Scientist: What is the target, and where is the site?

Colleague: It is an endonuclease from Alphaproteobacteria, or possibly one domain of it. The site spans a helical stretch, a strand and nearby loops. All structures and outcomes here are computed rather than measured, with each effect resting on how a modelled interface is rated.

Scientist: The target sequence is: MAEHSVAARYELQGCSLLESRWRGLAGEIDLIFRDGDEIVFVEVKKSTSHAQASYRLGRQQMDRICLAALEFADGIDGGRAVPMRFDAALVDGLGRVDIIHNAFGMN

The binder is a nanobody, numbered sequentially along its chain, and starts as: EVQLVESGGGLVQPGRSLTLSCAASGFISSIFVMGWYRQAPGKQRELVAAIIDNETIIADSVKGRFTISRDNAKNSIYLQMNSLRPEDTALYYCAALSLGRQSIKYWGQGTQVTVSS

Here is the predicted structure of the unmutated complex.
């Protein structure tokens, strides 16, 4: 449910869904999109409030998502640098979505 | 821009060991994932091992035989390959993910490992 709302939001903005709940050796990635030449990795979080302006992923979760993203990107462009973005999508109990671009902070 | 240079490949007999190294140079962010991939002839490229800070992953096919380590002072990673088998024959690539405002994945040129009697 929450992931469907997030995917619809990204697709309306012109992104194409590549994978949902993709599982690598280091962990699962909730949603993966292509946005032009960029690959967007999205972690979906349920929240009681969109006022989480200082939201940060925990260091261990960030590390696992980065390792999984490295694994995923191997299949996309074998010889080139692949631009990537890591977002968080906060979904409240009413289904409202707030997207935080580059949600990985410096820990 | 980041450049990755692999070394340490070669021809070895089954049961022997090799250590691969990969040195990163150029503009390097404070968060940097590095890893090793391999591609055997006619097969898809597969992740072998990866490391960021104090977390690692190792592919199931090489668990117990391969280990990955990192020297942050040299911006280098190493793949220790023990008990090598003919099925480990492949071109081994270093890869890196630079994190920041725009995250970018980099590849090295590869180093050949051949395991044959």
């Amino acid at each position: 449910m929450a992931e469907h709302s997030v995917a619809a939001r990204y697709e309306l903005q012109g992104c194409s869904l590549l994978e949902s709940r993709w599982r690598g050796l280091a962990g699962e990635i909730d949603l993966i999109f292509r946005d032009g030449d960029e690959i967007v990795f999205v972690e979906v979080k349920k929240s009681t409030s969109h006022a989480q302006a200082s939201y940060r992923l925990g260091r261990q979760q960030m590390d696992r998502i980065c390792l999984a993203a490295l694994e995923f990107a191997d299949g996309i462009d074998g010889g080139r640098a692949v631009p990537m973005r890591f977002d968080a999508a906060l979904v409240d109990g009413l289904g409202r979505v707030d997207i935080i671009h580059n949600a990985f902070g410096m820990n | 821009e980041v450049q990755l240079v692999e070394s340490g490949g070669g021809l070895v007999q089954p049961g022997r060991s090799l250590t691969l190294s990969c040195a990163a140079s150029g503009f390097i962010s404070s968060i940097f994932v590095m890893g090793w991939y391999r591609q055997a002839p006619g097969k898809q490229r597969e992740l072998v091992a990866a490391i960021i800070d104090n977390e690692t992953i190792i592919a199931d096919s090489v668990k117990g035989r391969f280990t990955i380590s990192r020297d942050n002072a040299k911006n280098s990673i190493y793949l220790q390959m023990n008990s090598l088998r003919p099925e480990d024959t492949a071109l081994y690539y270093c890869a890196a993910l630079s994190l920041g405002r725009q995250s970018i994945k980099y590849w090295g040129q590869g180093t050949q490992v051949t395991v044959s009697s």

What does I52Y+L97Y+K105I do in the binder?

Colleague: The start, our baseline, has no reliable placement on the target, so its contacts are unknown. The mutant is predicted to diminish binding. It cannot be placed either, leaving no structural explanation.

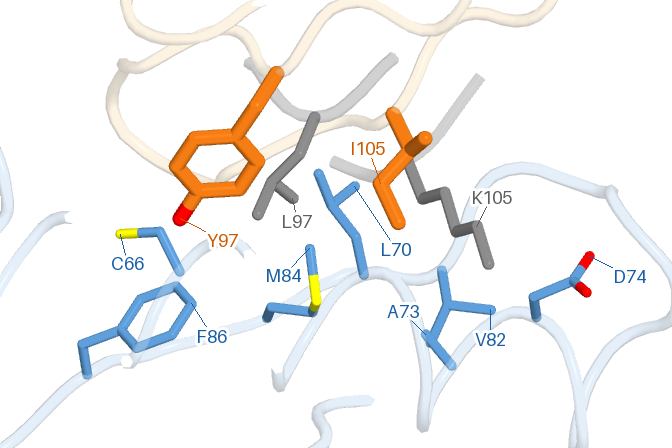
Binder K105I and L97Y near target C66, L70, M84 and F86, with old side chains gray, new ones orange and target residues blue. Each close-up shows one of several predicted models, with close polar atoms joined by dashes; the description keeps to bonds found in a majority of the models.

Scientist: And V33N+R101Y, in CDR1 and CDR3?

Colleague: Again there are no starting contacts to go on. Predicted binding diminishes, and the pose stays too uncertain to say why.

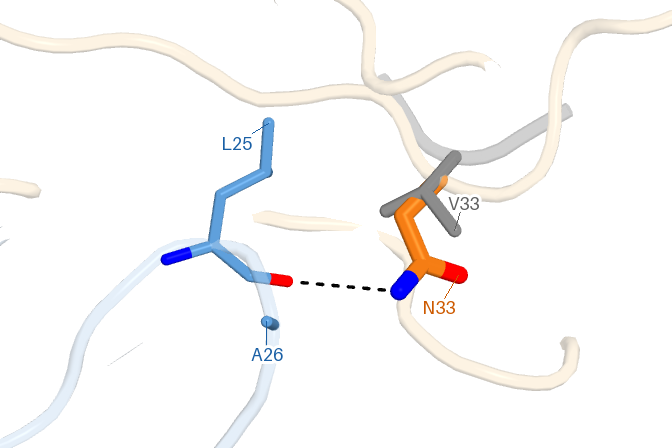
Binder V33N with target L25 and A26.

Scientist: What about I57L+G100S+Q102W?

Colleague: The old residues likewise have no known partners. This mutant is predicted to boost binding greatly and becomes the baseline. A definite pose appears: L57 in CDR2 rests against target L25, L67 and E71, while W102 in CDR3 lies on target M84 and F86. S100 makes no lasting contact. Two separate hydrophobic anchors may fix the orientation, though no replacement can be credited alone.

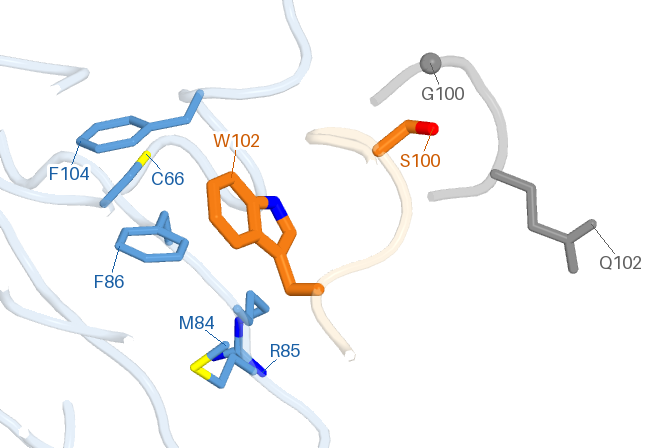
Binder Q102W and G100S with target M84, F86 and F104.

Scientist: How does L57V+I58Y+S100G compare?

Colleague: L57 has the contacts just described, I58 grazes target L25, and S100 has no regular partner. The combination is predicted to diminish binding. V57 reaches target L25 and A26 but not L67 or E71, and Y58 still only grazes. Valine may be too short to bridge loop and helix, although contacts shift elsewhere too.

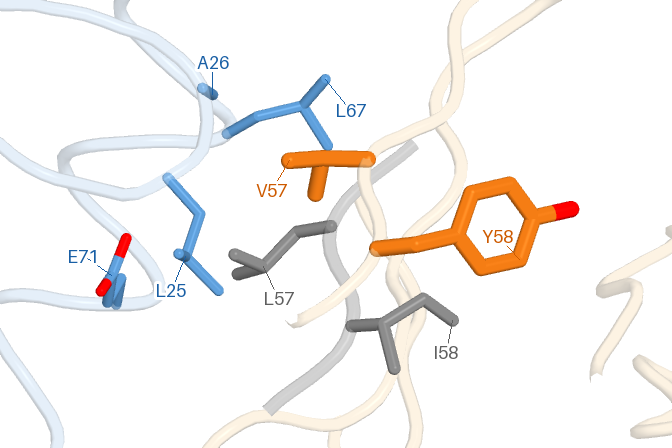
Binder L57V and I58Y with target L25, A26, L67 and E71.

Scientist: And I58Y+W102N?

Colleague: I58 skims target L25, while W102 covers target M84 and F86. Modelled binding diminishes sharply, and the pose becomes uncertain. A small, polar asparagine probably cannot cover that nonpolar patch as an indole ring does, but I58Y may contribute.

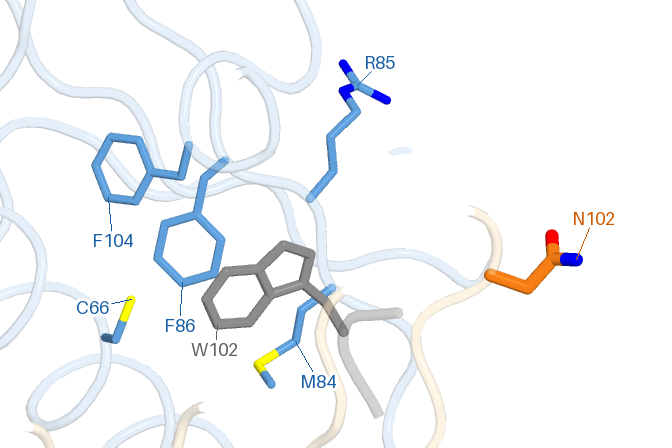
Binder W102N with target M84, F86 and F104.

Scientist: What happens with A50P+L99E?

Colleague: A50 lightly touches target L67, and L99 brushes target C66, F104 and G105. The pair is predicted to diminish binding. P50 sits more firmly on target L67, but binder L57 loses that contact, and E99 finds no stable partner. A carboxylate may suit this nonpolar area poorly, and proline may strain the binder's strand.

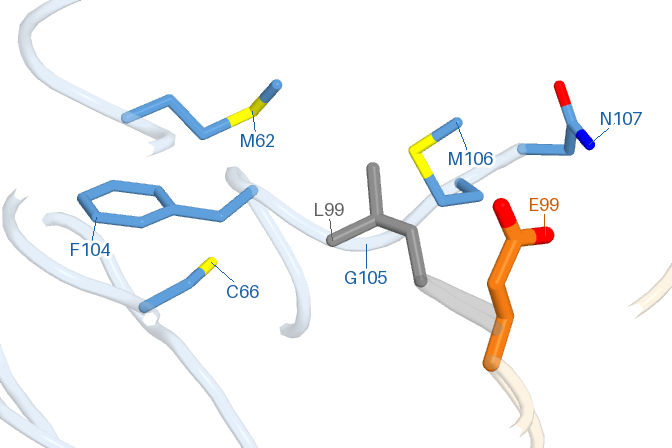
Binder L99E with target M62, C66 and F104.

Scientist: What of F32L+I51V+I52Y?

Colleague: All three face the target helix: F32 meets its M62 and C66, I51 just reaches L67, and I52 lies against D63 and L67. Expected binding diminishes greatly, with no dependable pose left. Tyrosine might crowd the helix, but its effect is not separated from the two shortened side chains.

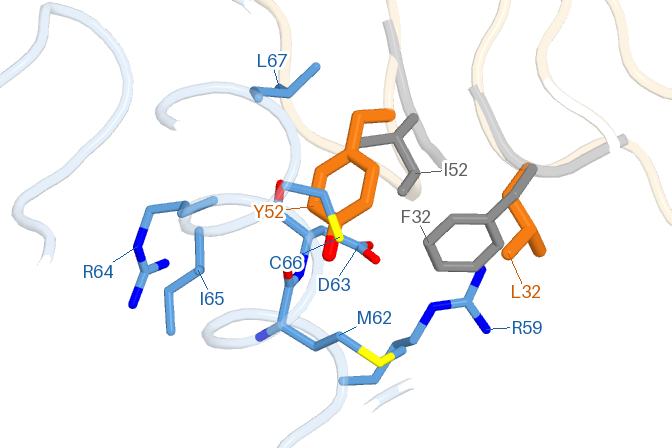
Binder I52Y and F32L with target M62, D63, C66 and L67.

Scientist: And I52L+E55I?

Colleague: I52 sits on target D63 and L67. E55 touches target D63, hydrogen-bonds to target Q60 and forms a salt bridge with target R64. These replacements are predicted to diminish binding. L52 keeps the same partners, and I55 lies against target D63, R64 and L67. Losing glutamate's polar bonds is a plausible cost, though binder F32 and Y37 also lose contacts.

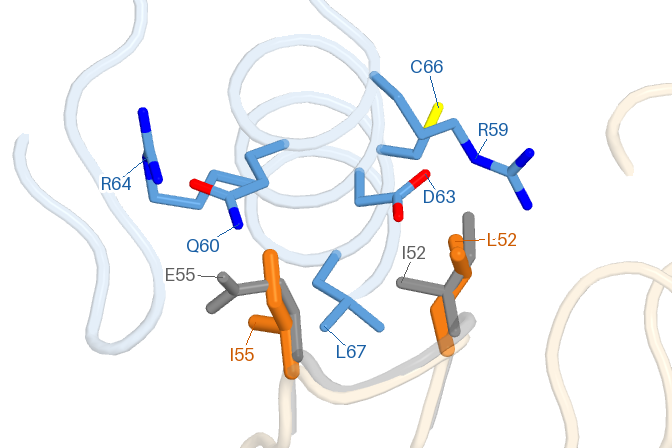
Binder E55I and I52L with target Q60, D63, R64 and L67.

Scientist: How about F32I+K105L?

Colleague: F32 rests on target M62 and C66, while K105 has no consistent contact. The prediction is a large boost in binding, making this the baseline. I32 keeps target M62. L105 settles against target L70 and M84, and its backbone hydrogen-bonds to that of target V82. In the binder's framework, Y37 gains a hydrogen bond to the backbone of target L70, and Q44 meets target D74. Leucine probably suits the nonpolar surface between helix and strand better than charged lysine, though F32I may share the credit.

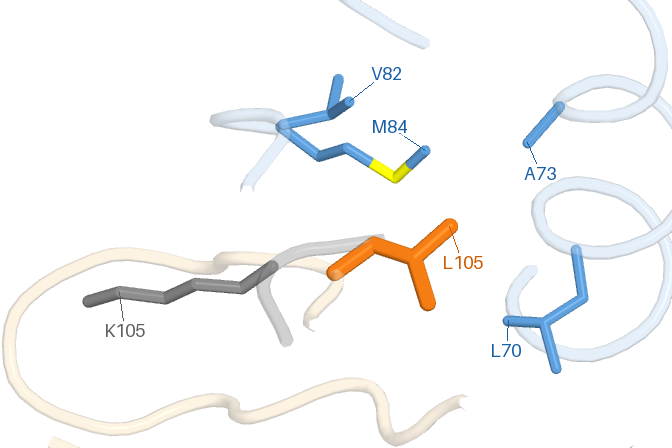
Binder K105L with target L70, A73, V82 and M84.

Scientist: What does I52L+I58Y+L105A do?

Colleague: I52 contacts target D63 and L67, I58 brushes target L25, and L105 spans target L70 and M84. The mutant is predicted to diminish binding severely and cannot be placed reliably. Alanine likely leaves a gap where leucine sits, although the other replacements could matter.

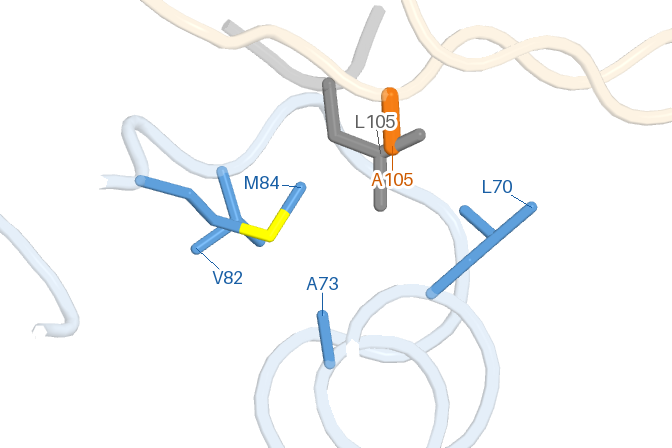
Binder L105A with target L70, A73, V82 and M84.

Scientist: And I52S+D53N+L105A?

Colleague: I52 and L105 start as before, and D53 forms a salt bridge with target R59 while lying near the like charge of target D63. Predicted binding diminishes greatly. S52 hydrogen-bonds to target D63 but leaves target L67, N53 loses the salt bridge, and A105 only skims its neighbors. One new hydrogen bond apparently cannot repay the lost packing and charge pairing.

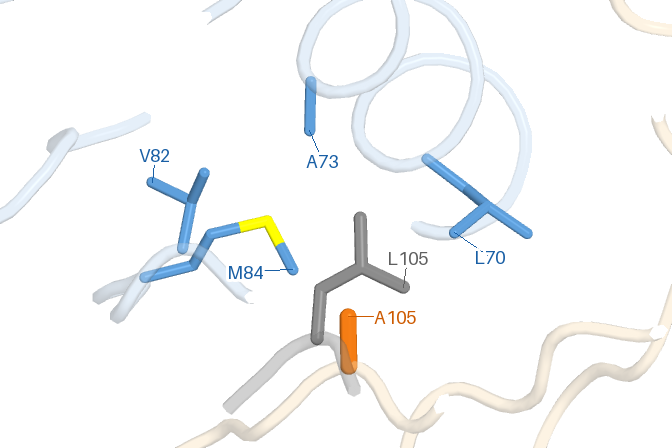
Binder L105A beside target L70, A73, V82 and M84.

Scientist: What about D53S+L57G+S103R?

Colleague: D53 pairs with target R59, L57 now lies on target L25 and A26, and S103 shares a backbone hydrogen bond with target M84. Together they are predicted to diminish binding steeply, and no clear pose remains. Removing a charge and a hydrophobic side chain could each hurt, as could a bulky arginine beside the target strand.

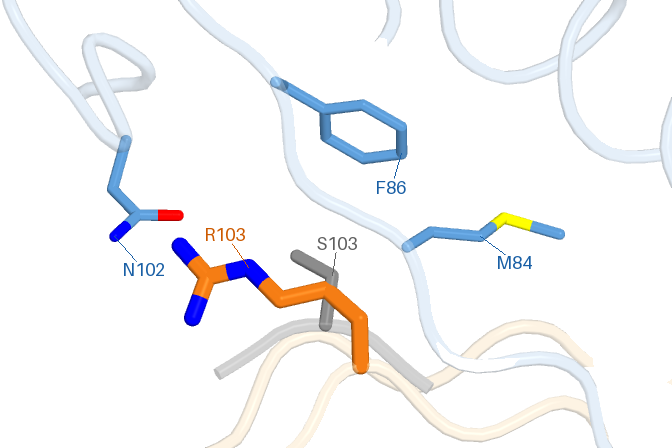
Binder S103R with target M84, F86 and N102.

Scientist: And A50M+I52N?

Colleague: A50 just reaches target L67 and L70, next to I52 on target D63 and L67. Computed binding diminishes greatly, and the placement becomes unreliable. Methionine may be too large for this space, while asparagine may put a polar group against the target's leucine.

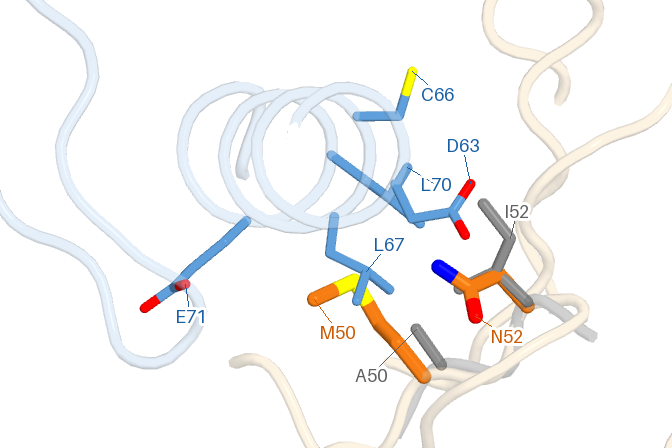
Binder I52N and A50M with target D63, L67 and L70.

Scientist: How does L57F+I58V+Y106F fare?

Colleague: L57 meets target L25 and A26, I58 grazes target L25, and Y106 rests on target A81. This set is predicted to diminish binding. Both phenylalanines keep the old partners, and V58 loses only a marginal touch, so the contacts do not really explain it.

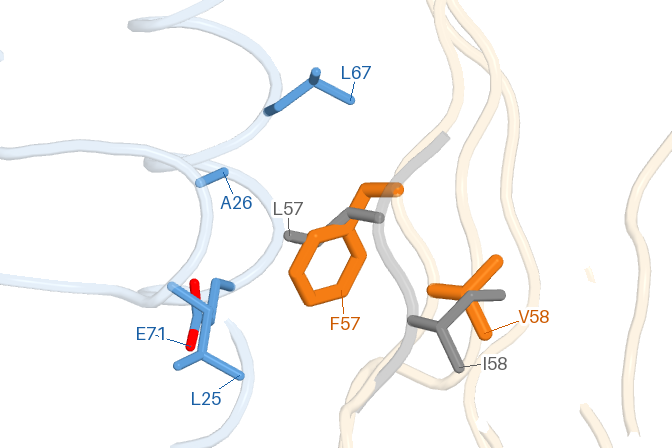
Binder L57F and I58V with target L25, A26, L67 and E71.

Scientist: What happens with D53L+A59V?

Colleague: D53 has its salt bridge to target R59, and binder A59 brushes target L25. Binding diminishes sharply in the prediction. L53 still touches the arginine but cannot pair with its charge, and V59 changes little. Binder I32 also loses target M62, and binder Y37 loses target L70, suggesting that the salt bridge helps align the binder along the helix.

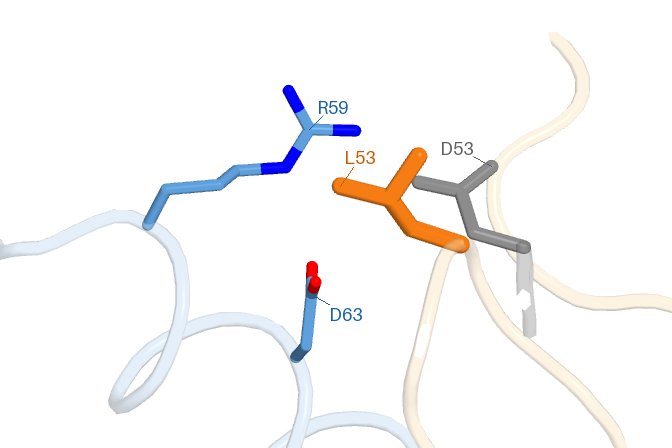
Binder D53L with target R59 and D63.

Scientist: And I52V+L99F+I104L?

Colleague: I52 lies on target D63 and L67, L99 now on target M62, F86 and F104, and I104 on target A81. The mutant is predicted to diminish binding. V52 keeps its partners, F99 trades target M62 for C66 and M106, and L104 moves to target P83. All remain hydrophobic, so the cost probably lies in shape.

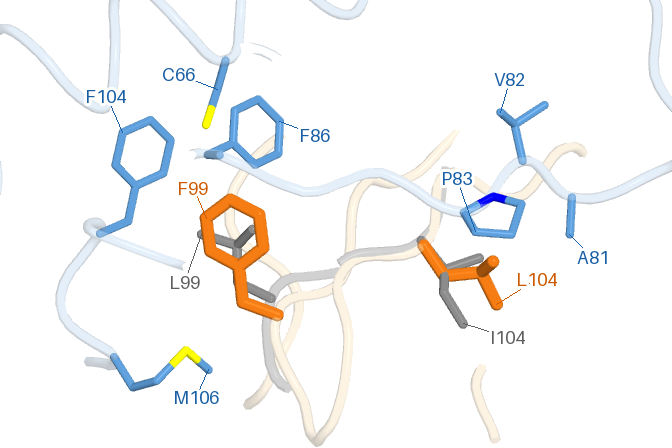
Binder L99F and I104L with target C66, P83, F86 and F104.

Scientist: What about I104M+L105M?

Colleague: I104 touches target A81, and L105 sits on target L70 and M84. Predicted binding diminishes. The methionines keep those partners, with M104 adding target V82 and P83 and M105 adding target A73. However, binder Q44 and L47 lose interactions with target D74, and binder L97 leaves target L70. Longer, more flexible side chains may nudge the rest of the interface out of place.

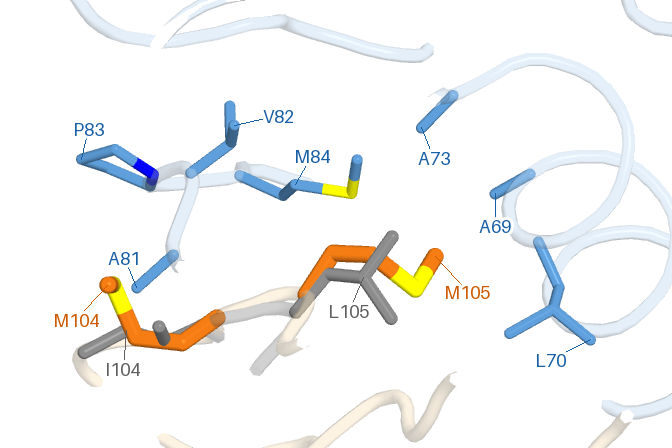
Binder L105M and I104M with target L70, A73, P83 and M84.

Scientist: Which design ranks best overall?

Colleague: The one carrying F32I+I57L+G100S+Q102W+K105L. It has a confidently modelled interface and is predicted to boost binding greatly over the start. Its sequence is: EVQLVESGGGLVQPGRSLTLSCAASGFISSIIVMGWYRQAPGKQRELVAAIIDNETLIADSVKGRFTISRDNAKNSIYLQMNSLRPEDTALYYCAALSLSRWSILYWGQGTQVTVSS

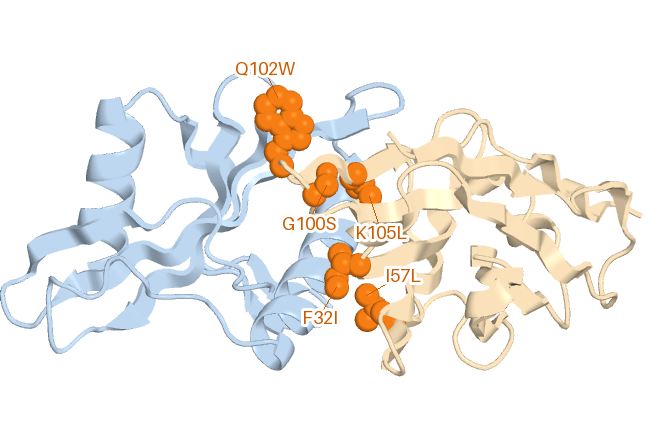
The whole final complex, with the target pale blue, the binder pale orange and side chains that differ from the start as orange spheres.

Scientist: So what does this target want from a binder?

Colleague: The predictions favor well-fitted hydrophobic side chains over target M62, C66, L70, M84 and F86, supplied by binder I32, V33, L97, L99 and L105. They also favor keeping W102, which covers target M84 and F86 when introduced, although it is not among the final design's main contacts. Binder S103, L105 and W107 form backbone hydrogen bonds with target M84, V82 and R80, while framework Y37, Q44 and L47 hold the helix around target L70 and D74.

In CDR2, the preferred pattern is isoleucine at 52 against target L67, an acid at 53 facing target R59, and leucine at 57 on target L25 and A26, with E55 retained. The predictions argue against shrinking 57, 102 or 105, enlarging 50, putting a charge at 99 or removing the one at 53. Every mutant that replaces I52 ranks lower, and added contacts alone do not ensure a gain. Because the replacements come in groups, each single-position preference remains an inference.